# Reading the interface of a SarZ minibinder

The target is SarZ, a bacterial helix-turn-helix transcriptional regulator. Its binding site is mostly helical, combining hydrophobic side chains with several glutamates from near both ends of the chain.

Target sequence: MDNREVINDVLVNLFNEILRLEEEAIITDKYKDISNNDMHIIEAVGLGGGNMSSIAAKLKITVGSLTTSMNSLVKKGYVKRERSEKDRRVVFIQLTNKGRMAYHHHAEFHRQMTEAVIAELNENETEVLVKALDGLRKFFRQYHEQ

Starting binder, 69 residues in three helices: QKLYSREEIKYILFAFFIIALAEAKTEEQKEKIIEAFRKSIDALSLADDPEGYSEVLEAFKEALEEILQ

This is the structural model for those sequences.
């Protein structure tokens, strides 16, 4: 098996394991009615909110694809829609209080995980990890641009 | 010694997995590292307390050390 095939297998498996780790964290006892995809949408909406086009662009999906998931999040009470009084075609998306709580819970989770990792690594291990992760980030960016 | 949650151990396992892959010199070592990681994630899912979680981490680190000799 050549190096490209091994690298591709590792990256596919890394994506699956990363998604599994995030999904298990989100599925904890507090926000059981949202998926990992739902949480990524909540993050893309952010504390400042945005319109459907800007949120879809952050997620690299179409507005059509986002609409179904956004409808579900509105029904679940994590986001709300507001129409501009000046232009009824403009729909602004904001997090509700429940949505902001989920946003912060997820951010706190990631902070805690990062701190646990850093605490277990010495300086050399940390350097190796950072270089390896940066290489993967650059690899994924090149793959998507092709 | 600090006791970690299951979720913290998952992230620590992942970190050591990435480090080990970066240090591996042969395809055989990489395959063994991948298998050790999968076994560790499975073992972690069966563990039920923080000492058990830490035992999974220590076993993984020992396996990585052996693979990378």
């Amino acid at each position: 098996m050549d190096n490209r095939e091994v690298i591709n297998d590792v990256l596919v498996n890394l994506f699956n394991e990363i998604l599994r780790l995030e999904e298990e964290a989100i599925i904890t006892d507090k926000y059981k009615d949202i998926s990992n995809n739902d949480m990524h949408i909540i993050e893309a909406v952010g504390l400042g909110g945005g319109n459907m086009s800007s949120i879809a662009a952050k997620l690299k999906i179409t507005v059509g694809s986002l609409t179904t998931s956004m409808n579900s999040l509105v029904k679940k009470g994590y986001v709300k829609r507001e129409r501009s009084e000046k232009d009824r075609r403009v729909v602004f998306i904001q997090l509700t209080n429940k949505g902001r709580m989920a946003y912060h819970h997820h951010a706190e989770f990631h902070r805690q995980m990062t701190e646990a990792v850093i605490a277990e690594l010495n300086e050399n291990e940390t350097e190796v990890l950072v270089k390896a992760l940066d290489g993967l980030r650059k690899f994924f960016r090149q793959y998507h641009e092709q | 010694q600090k006791l970690y949650s299951r979720e913290e151990i998952k992230y620590i396992l992942f970190a050591f997995f990435i480090i080990a892959l970066a240090e591996a010199k042969t395809e055989e070592q990489k395959e063994k590292i991948i298998e050790a990681f999968r076994k560790s994630i499975d073992a972690l899912s069966l563990a039920d307390d923080p000492e058990g979680y830490s035992e999974v981490l220590e076993a993984f680190k020992e396996a990585l050390e052996e693979i990378l000799q």

Every structure and outcome here is computed, with nothing measured. Each trial makes replacements in the parent sequence, the best binder up to that point.

## Trial 1

In helix 2, Glu27 grazes target Asn3 and Val6, while Arg38 and Ile41 have no lasting contact. Would Glu27Leu, Arg38Gln and Ile41Met make binding weaker or stronger?

Prediction: probably neither, so the parent stays. Leu27 settles against the same pair and Met41 brushes target Glu17 and Arg20, apparently too peripherally to matter.

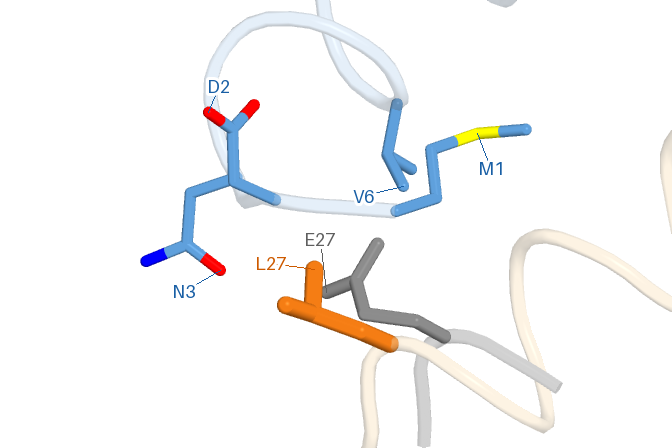
Glu27Leu near target Asn3 and Val6, with the old side chain gray, the new one orange and target residues blue. The close-ups each come from a single predicted structure, whose polar contacts are dashed; the text goes by what most predictions agree on, which may be fewer bonds.

## Trial 2

In helix 1, Glu7 rests against target Phe109 and Met113, and Phe17 against target Leu14. Keep, cut or indifferent: Glu7Leu and Phe17Leu, with Glu27Ala at the edge?

Prediction: indifferent; binding is flat and the parent stays. Leu7 retains only Phe109, and the other two make glancing contacts, suggesting some slack at these positions.

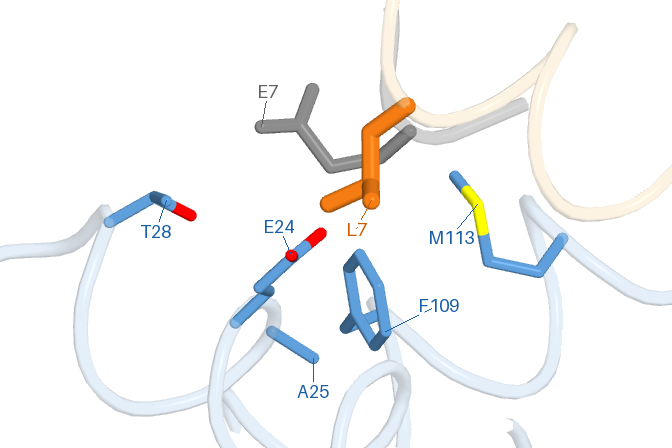
Glu7Leu near target Glu24, Phe109 and Met113.

## Trial 3

Neither Arg38 nor Leu44 of helix 2 steadily touches the target. Are Arg38Gln and Leu44Val an improvement or a regression?

Prediction: neither, and the parent stays. Gln38 just reaches target Asn13 and Val44 makes no contact, so the interface changes little.

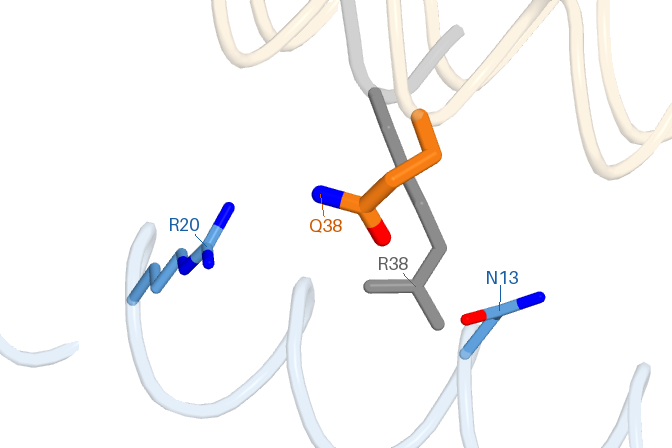
Arg38Gln near target Asn13 and Arg20.

## Trial 4

In helix 1, Glu8 lies against target Met113 and Ala116, and Phe14 against target Leu14 and Ile18; Lys30 in helix 2 has no steady partner. Would Glu8Gly, Phe14Leu and Lys30Asn weaken or strengthen binding?

Prediction: weaker, most likely; the parent stays. Binder Leu14 shifts to target Ile18 and Leu21, and Asn30 meets target Val10. Gly8 only skims Met113, and since glycine also destabilizes helices, it is a plausible culprit.

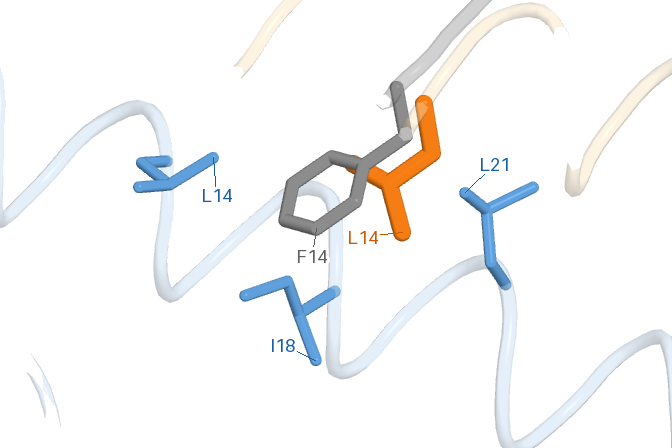
Phe14Leu near target Leu14, Ile18 and Leu21.

## Trial 5

Ile19 of helix 1 nestles among target Leu121, Glu125, Val128 and Leu129. Glu7 meets target Phe109 and Met113, and Phe37 of helix 2 lacks a partner. What is your call on Glu7Lys, Ile19Gln and Phe37Leu?

Prediction: cut; binding worsens greatly, and no reliable complex emerges. Polar glutamine may suit that largely greasy pocket poorly, though the other replacements could contribute.

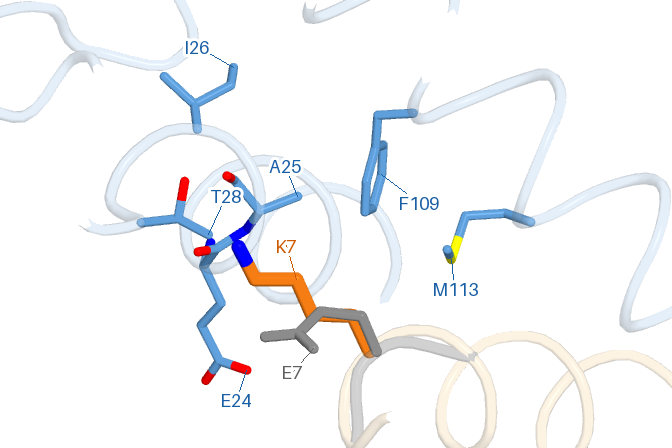
Glu7Lys, overlaid on the parent's pose, near target Glu24, Phe109 and Met113.

## Trial 6

Tyr4, in the opening loop, contacts target Ala116 and hydrogen-bonds to target Glu120. Phe16 leans on target Glu120 and Leu121, while Arg38 is free. Do Tyr4Asp, Phe16Val and Arg38Gln improve binding or set it back?

Prediction: a large regression, with the binder's placement uncertain; the parent stays. Gln38 is tolerated earlier, so suspicion falls on removing two rings and putting a negative charge near Glu120.

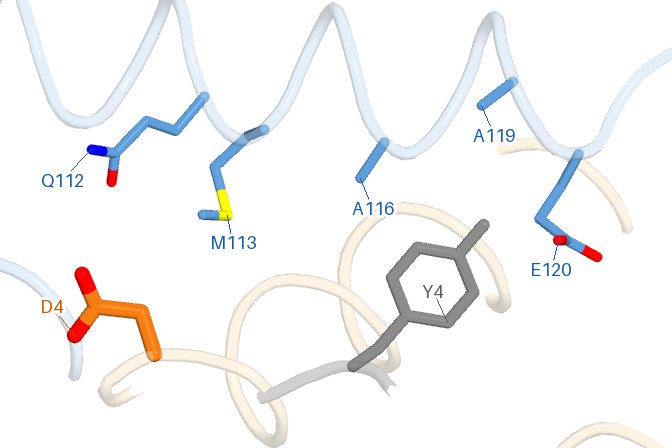
Tyr4Asp, overlaid on the parent's pose, near target Ala116 and Glu120.

## Trial 7

Phe16 and Ile19 both touch target Leu121, and Arg38 has no steady partner. Would a Phe16Met, Ile19Phe and Arg38Lys variant bind more weakly or more strongly?

Prediction: much more weakly, without a dependable pose; the parent stays. Hydrophobicity alone seems insufficient: Phe19 may crowd its pocket, or the ring at 16 may be missed.

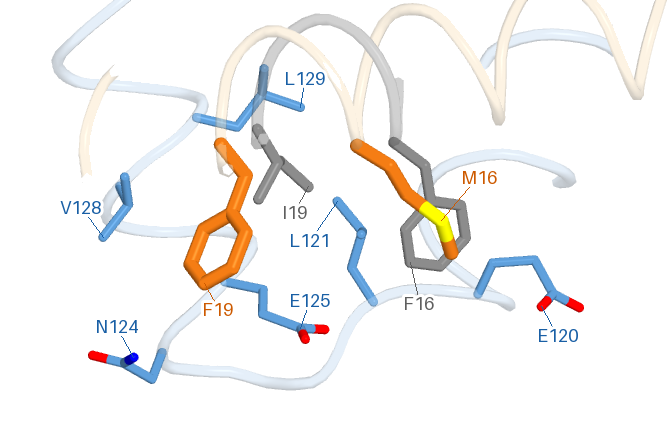
Ile19Phe and Phe16Met near target Glu120, Leu121, Val128 and Leu129.

## Trial 8

Glu27 brushes target Asn3 and Val6, and Phe37 makes no regular contact. Keep, cut or indifferent: Glu27Pro with Phe37Tyr?

Prediction: indifferent; the parent stays. Pro27 keeps the light touch and Tyr37 reaches target Glu17. Binder Glu7, however, leaves target Met113 and nears the like-charged target Glu24, perhaps offsetting any gain.

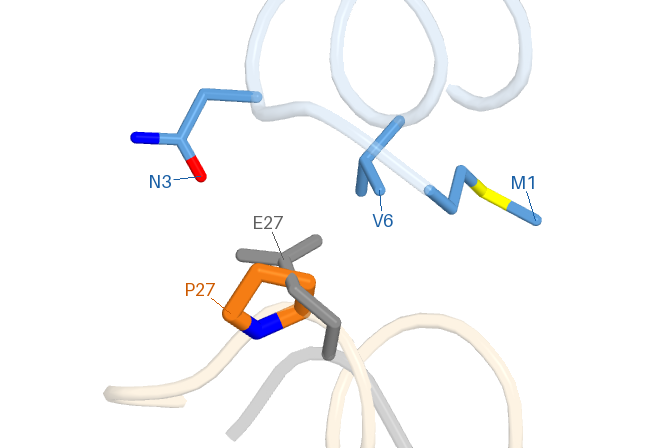
Glu27Pro near target Met1, Asn3 and Val6.

## Trial 9

Glu7 sits against target Phe109 and Met113, with Phe37 still unengaged. Is Glu7Met with Phe37Tyr an improvement or a regression?

Prediction: an improvement, and this becomes the parent sequence. Met7 lies along target Glu24, while Tyr37 hydrogen-bonds to target Glu17, which binder Phe14 now also touches. Removing a negative charge near Glu24 plausibly helps, although Leu7 brings no gain in trial 2.

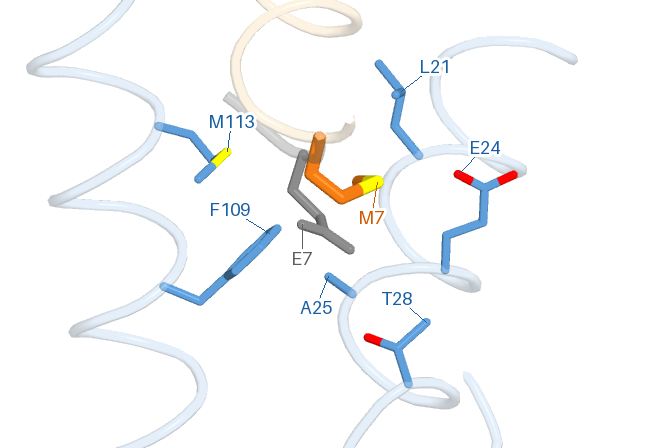
Glu7Met near target Leu21, Glu24 and Phe109.

## Trial 10

Glu8 contacts target Met113 and Ala116, and Tyr37 bonds to target Glu17. Would Glu8Gln and Tyr37Phe leave binding weaker or stronger?

Prediction: roughly equal; the parent stays. Gln8 keeps both contacts and hydrogen-bonds to the backbone of target Gln112, while Phe37 trades Glu17 for target Phe15. Either one bond offsets the other, or neither matters much.

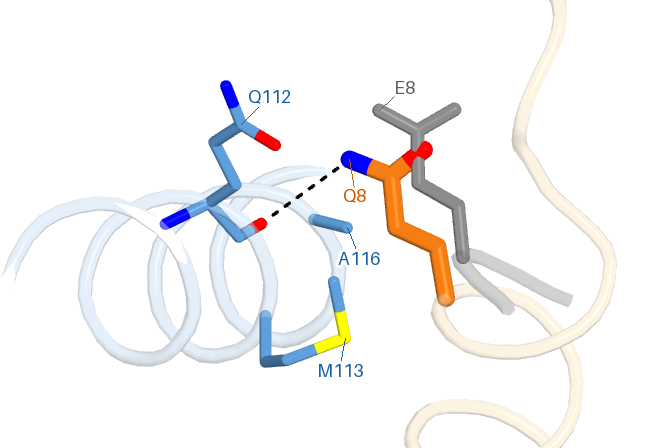
Glu8Gln near target Gln112, Met113 and Ala116.

## Trial 11

Phe14 covers target Leu14, Glu17, Ile18 and Leu21. Ala22, in helix 1, grazes target Val128 and Ala132, and Glu27 meets target Val6. Would you keep Phe14Lys, Ala22Trp and Glu27Trp?

Prediction: cut; binding worsens sharply, with no trustworthy pose. A charge on a mostly hydrophobic patch could be responsible, as could two bulky tryptophans.

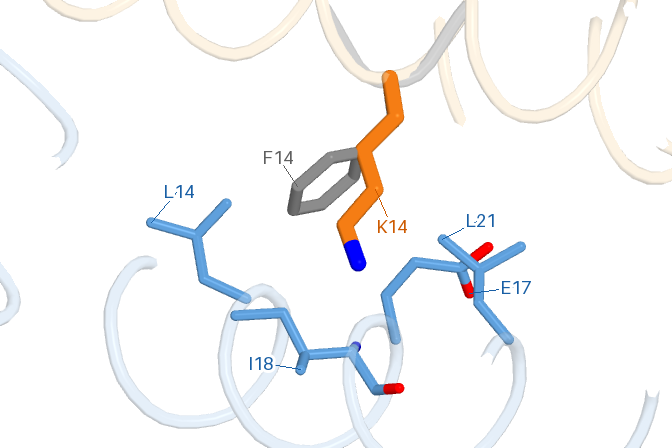
Phe14Lys, overlaid on the parent's pose, near target Leu14, Glu17, Ile18 and Leu21.

## Trial 12

Glu27 and Ile34 of helix 2 touch target Val6 and Val10 respectively, and Leu57 of helix 3 skims target Glu120. Are Glu27Asn, Ile34Leu and Leu57Val a step forward or back?

Prediction: on par; the parent stays. Asn27 adds a hydrogen bond to target Asn3, Leu34 moves to target Asn13, and Val57 loses touch. Such rim contacts seem interchangeable.

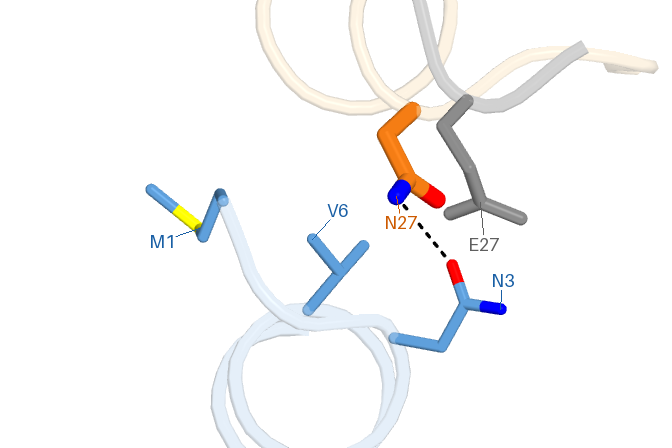
Glu27Asn near target Met1, Asn3 and Val6.

## Trial 13

Glu8 meets target Met113 and Ala116, Ile19 fills the pocket by target Leu129, and Ile34 touches target Val10. Would Glu8Val, Ile19Thr and Ile34Val weaken or strengthen binding?

Prediction: much weaker, most likely; the parent stays. Val8 keeps only Met113, Thr19 only target Val128, and Val34 merely grazes target Asp9. Contact thins at all three, and threonine's hydroxyl probably suits the pocket badly.

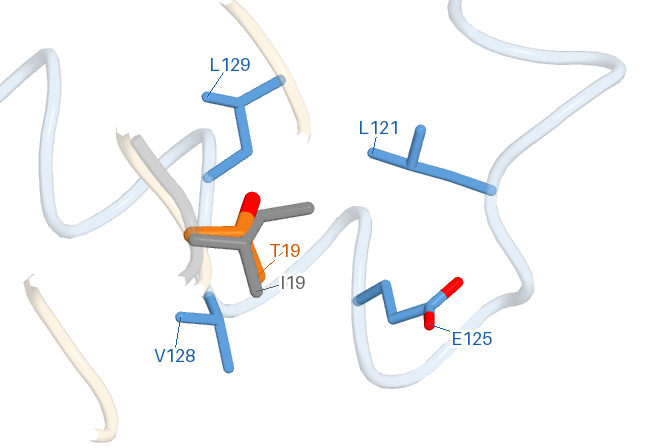
Ile19Thr near target Leu121, Glu125, Val128 and Leu129.

## Trial 14

Along helix 2, Lys30 now rests on target Val6, Ile41 brushes target Glu17, and Ser45 has no partner. What is your call on Lys30Ile, Ile41Met and Ser45Asp?

Prediction: keep; binding improves, giving a new parent sequence. Ile30 stays on Val6, Met41 lightly touches target Glu17 and Arg20, and Asp45 makes no steady contact. Isoleucine may match valine better, but these contacts hardly explain the gain.

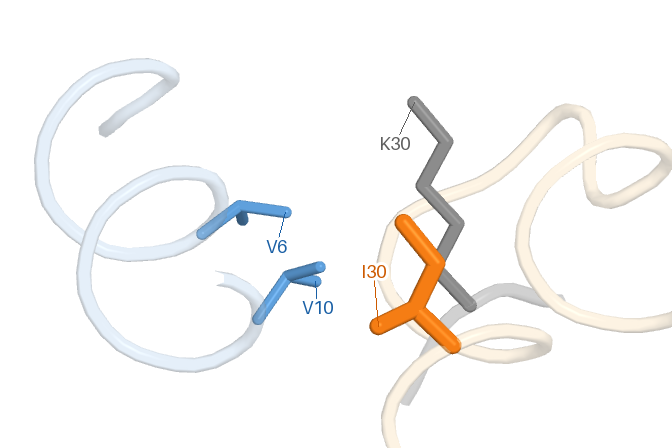
Lys30Ile near target Val6 and Val10.

## Trial 15

Met7 touches target Glu24 and Phe109; Tyr11, also in helix 1, touches target Leu21, Phe109 and Met113; Phe14 spans its patch from target Leu14 to Leu21. Are Met7Tyr, Tyr11Met and Phe14Met an improvement or a regression?

Prediction: a regression; the parent stays. Tyr7 hydrogen-bonds to Glu24's backbone, but Met11 loses Phe109, Met14 loses Leu21, and binder Tyr37 leaves target Glu17. The lost packing may outweigh the new bond.

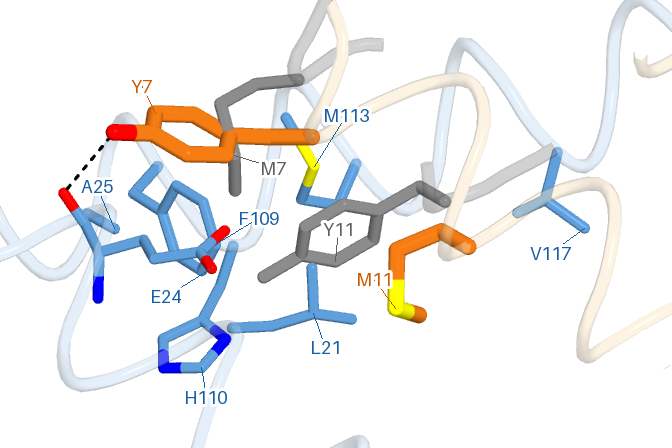
Met7Tyr and Tyr11Met near target Leu21, Glu24, Phe109 and Met113.

## Trial 16

Met7 still contacts target Glu24 and Phe109, and Phe14 the patch around target Ile18. Would Met7Gln with Phe14Tyr bind more weakly or more strongly?

Prediction: more weakly, most likely; the parent stays. Gln7 swaps Glu24 for target Met113, Tyr14 keeps its neighbors, and binder Phe16 slips off target Glu120. Added polarity beside hydrophobic surfaces may be the cost.

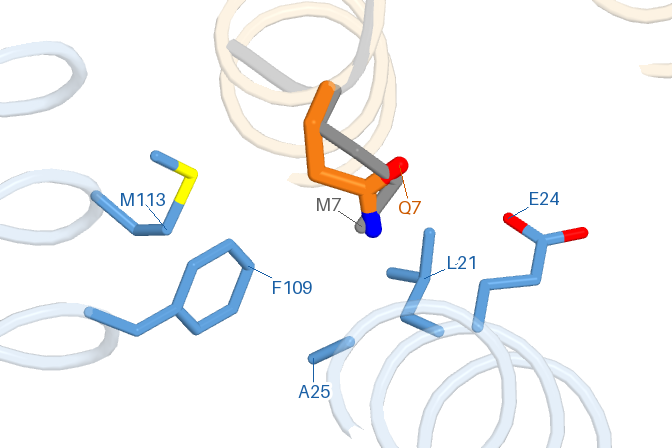
Met7Gln near target Glu24, Phe109 and Met113.

## Trial 17

Tyr11 lies against target Leu21, Phe109 and Met113, while Leu57 just reaches target Glu120. Keep, cut or indifferent: Tyr11His with Leu57Tyr?

Prediction: indifferent; binding is flat and the parent stays. His11 gives up Leu21, and Tyr57 hydrogen-bonds to Glu120. The smaller ring may suffice, or the new bond may compensate.

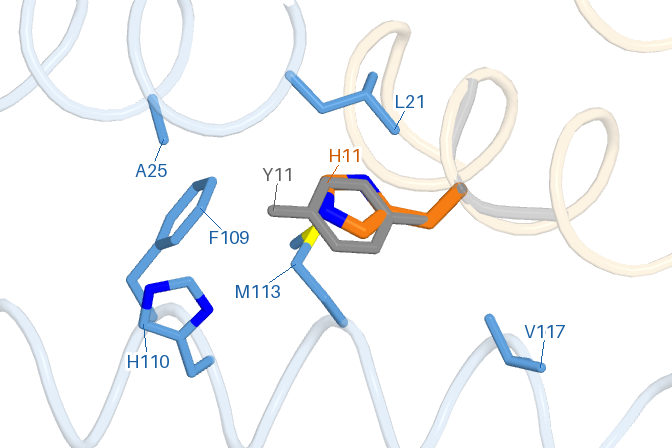
Tyr11His near target Leu21, Phe109 and Met113.

## Trial 18

Phe14 contacts target Leu14, Glu17, Ile18 and Leu21; Ile19 contacts target Leu121, Glu125, Val128 and Leu129; Ile34 now only grazes target Asn13. Do Phe14Leu, Ile19Val and Ile34Gln improve binding or set it back?

Prediction: an improvement, and the new parent sequence. Binder Leu14 keeps only Leu21, Val19 releases Leu121, Gln34 still grazes Asn13, and binder Met7 gains Leu21. With contacts mostly lost, the reason is unclear. Phe14Leu also appears in trial 4's weaker variant, so context seems to matter.

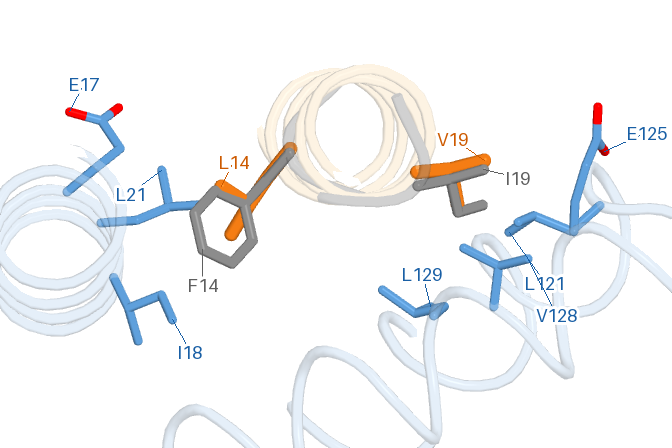
Ile19Val and Phe14Leu near target Ile18, Leu21, Val128 and Leu129.

## Trial 19

Glu8 touches target Met113 and Ala116, Val19 touches target Glu125, Val128 and Leu129, and Glu23 of helix 1 skims Val128. Would Glu8Gln, Val19Ile and Glu23Asn weaken or strengthen binding?

Prediction: probably neither; the parent stays. Ile19 regains target Leu121 and the others keep their partners, suggesting the pocket accepts valine and isoleucine alike.

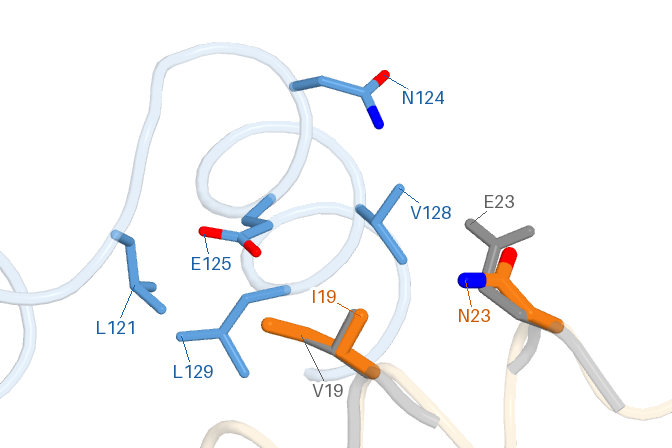
Val19Ile and Glu23Asn near target Leu121, Glu125, Val128 and Leu129.

## What the predictions favor

The best design comes from trial 18 and carries Glu7Met, Phe14Leu, Ile19Val, Lys30Ile, Ile34Gln, Phe37Tyr, Ile41Met and Ser45Asp. Its interface is confidently modelled, and its predicted binding is far better than the starting binder's.

Final sequence: QKLYSRMEIKYILLAFFIVALAEAKTEEQIEKIQEAYRKSMDALDLADDPEGYSEVLEAFKEALEEILQ

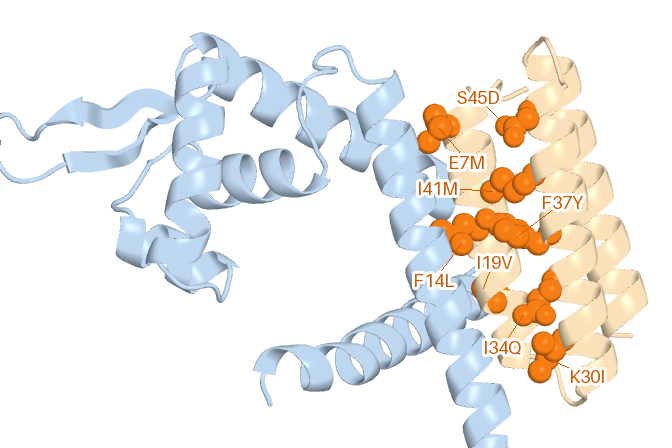
The final complex, with the target pale blue, the binder pale orange and side chains that differ from the start as orange spheres.

Binder helix 1 carries most of the interface. The predictions favor methionine at 7 beside target Leu21, Glu24 and Phe109, glutamate or glutamine at 8, and a ring at 11 against target Met113. Position 14 suits leucine or phenylalanine, and 19 suits valine or isoleucine against target Val128 and Leu129. Tyr4 and Phe16 are worth retaining near target Glu120. Binder Lys10, which forms a salt bridge with target Glu24, and Ile12, against target Val117, remain untested.

Helix 2 is more forgiving, especially at 27, and its Tyr37 offers a useful-looking but apparently dispensable bond to target Glu17.

Because replacements come in groups, the warnings are inferences. The predictions argue against polar or aromatic residues at 19, added charge or polarity at 14, glycine or valine at 8, and removing the rings at 4 and 16.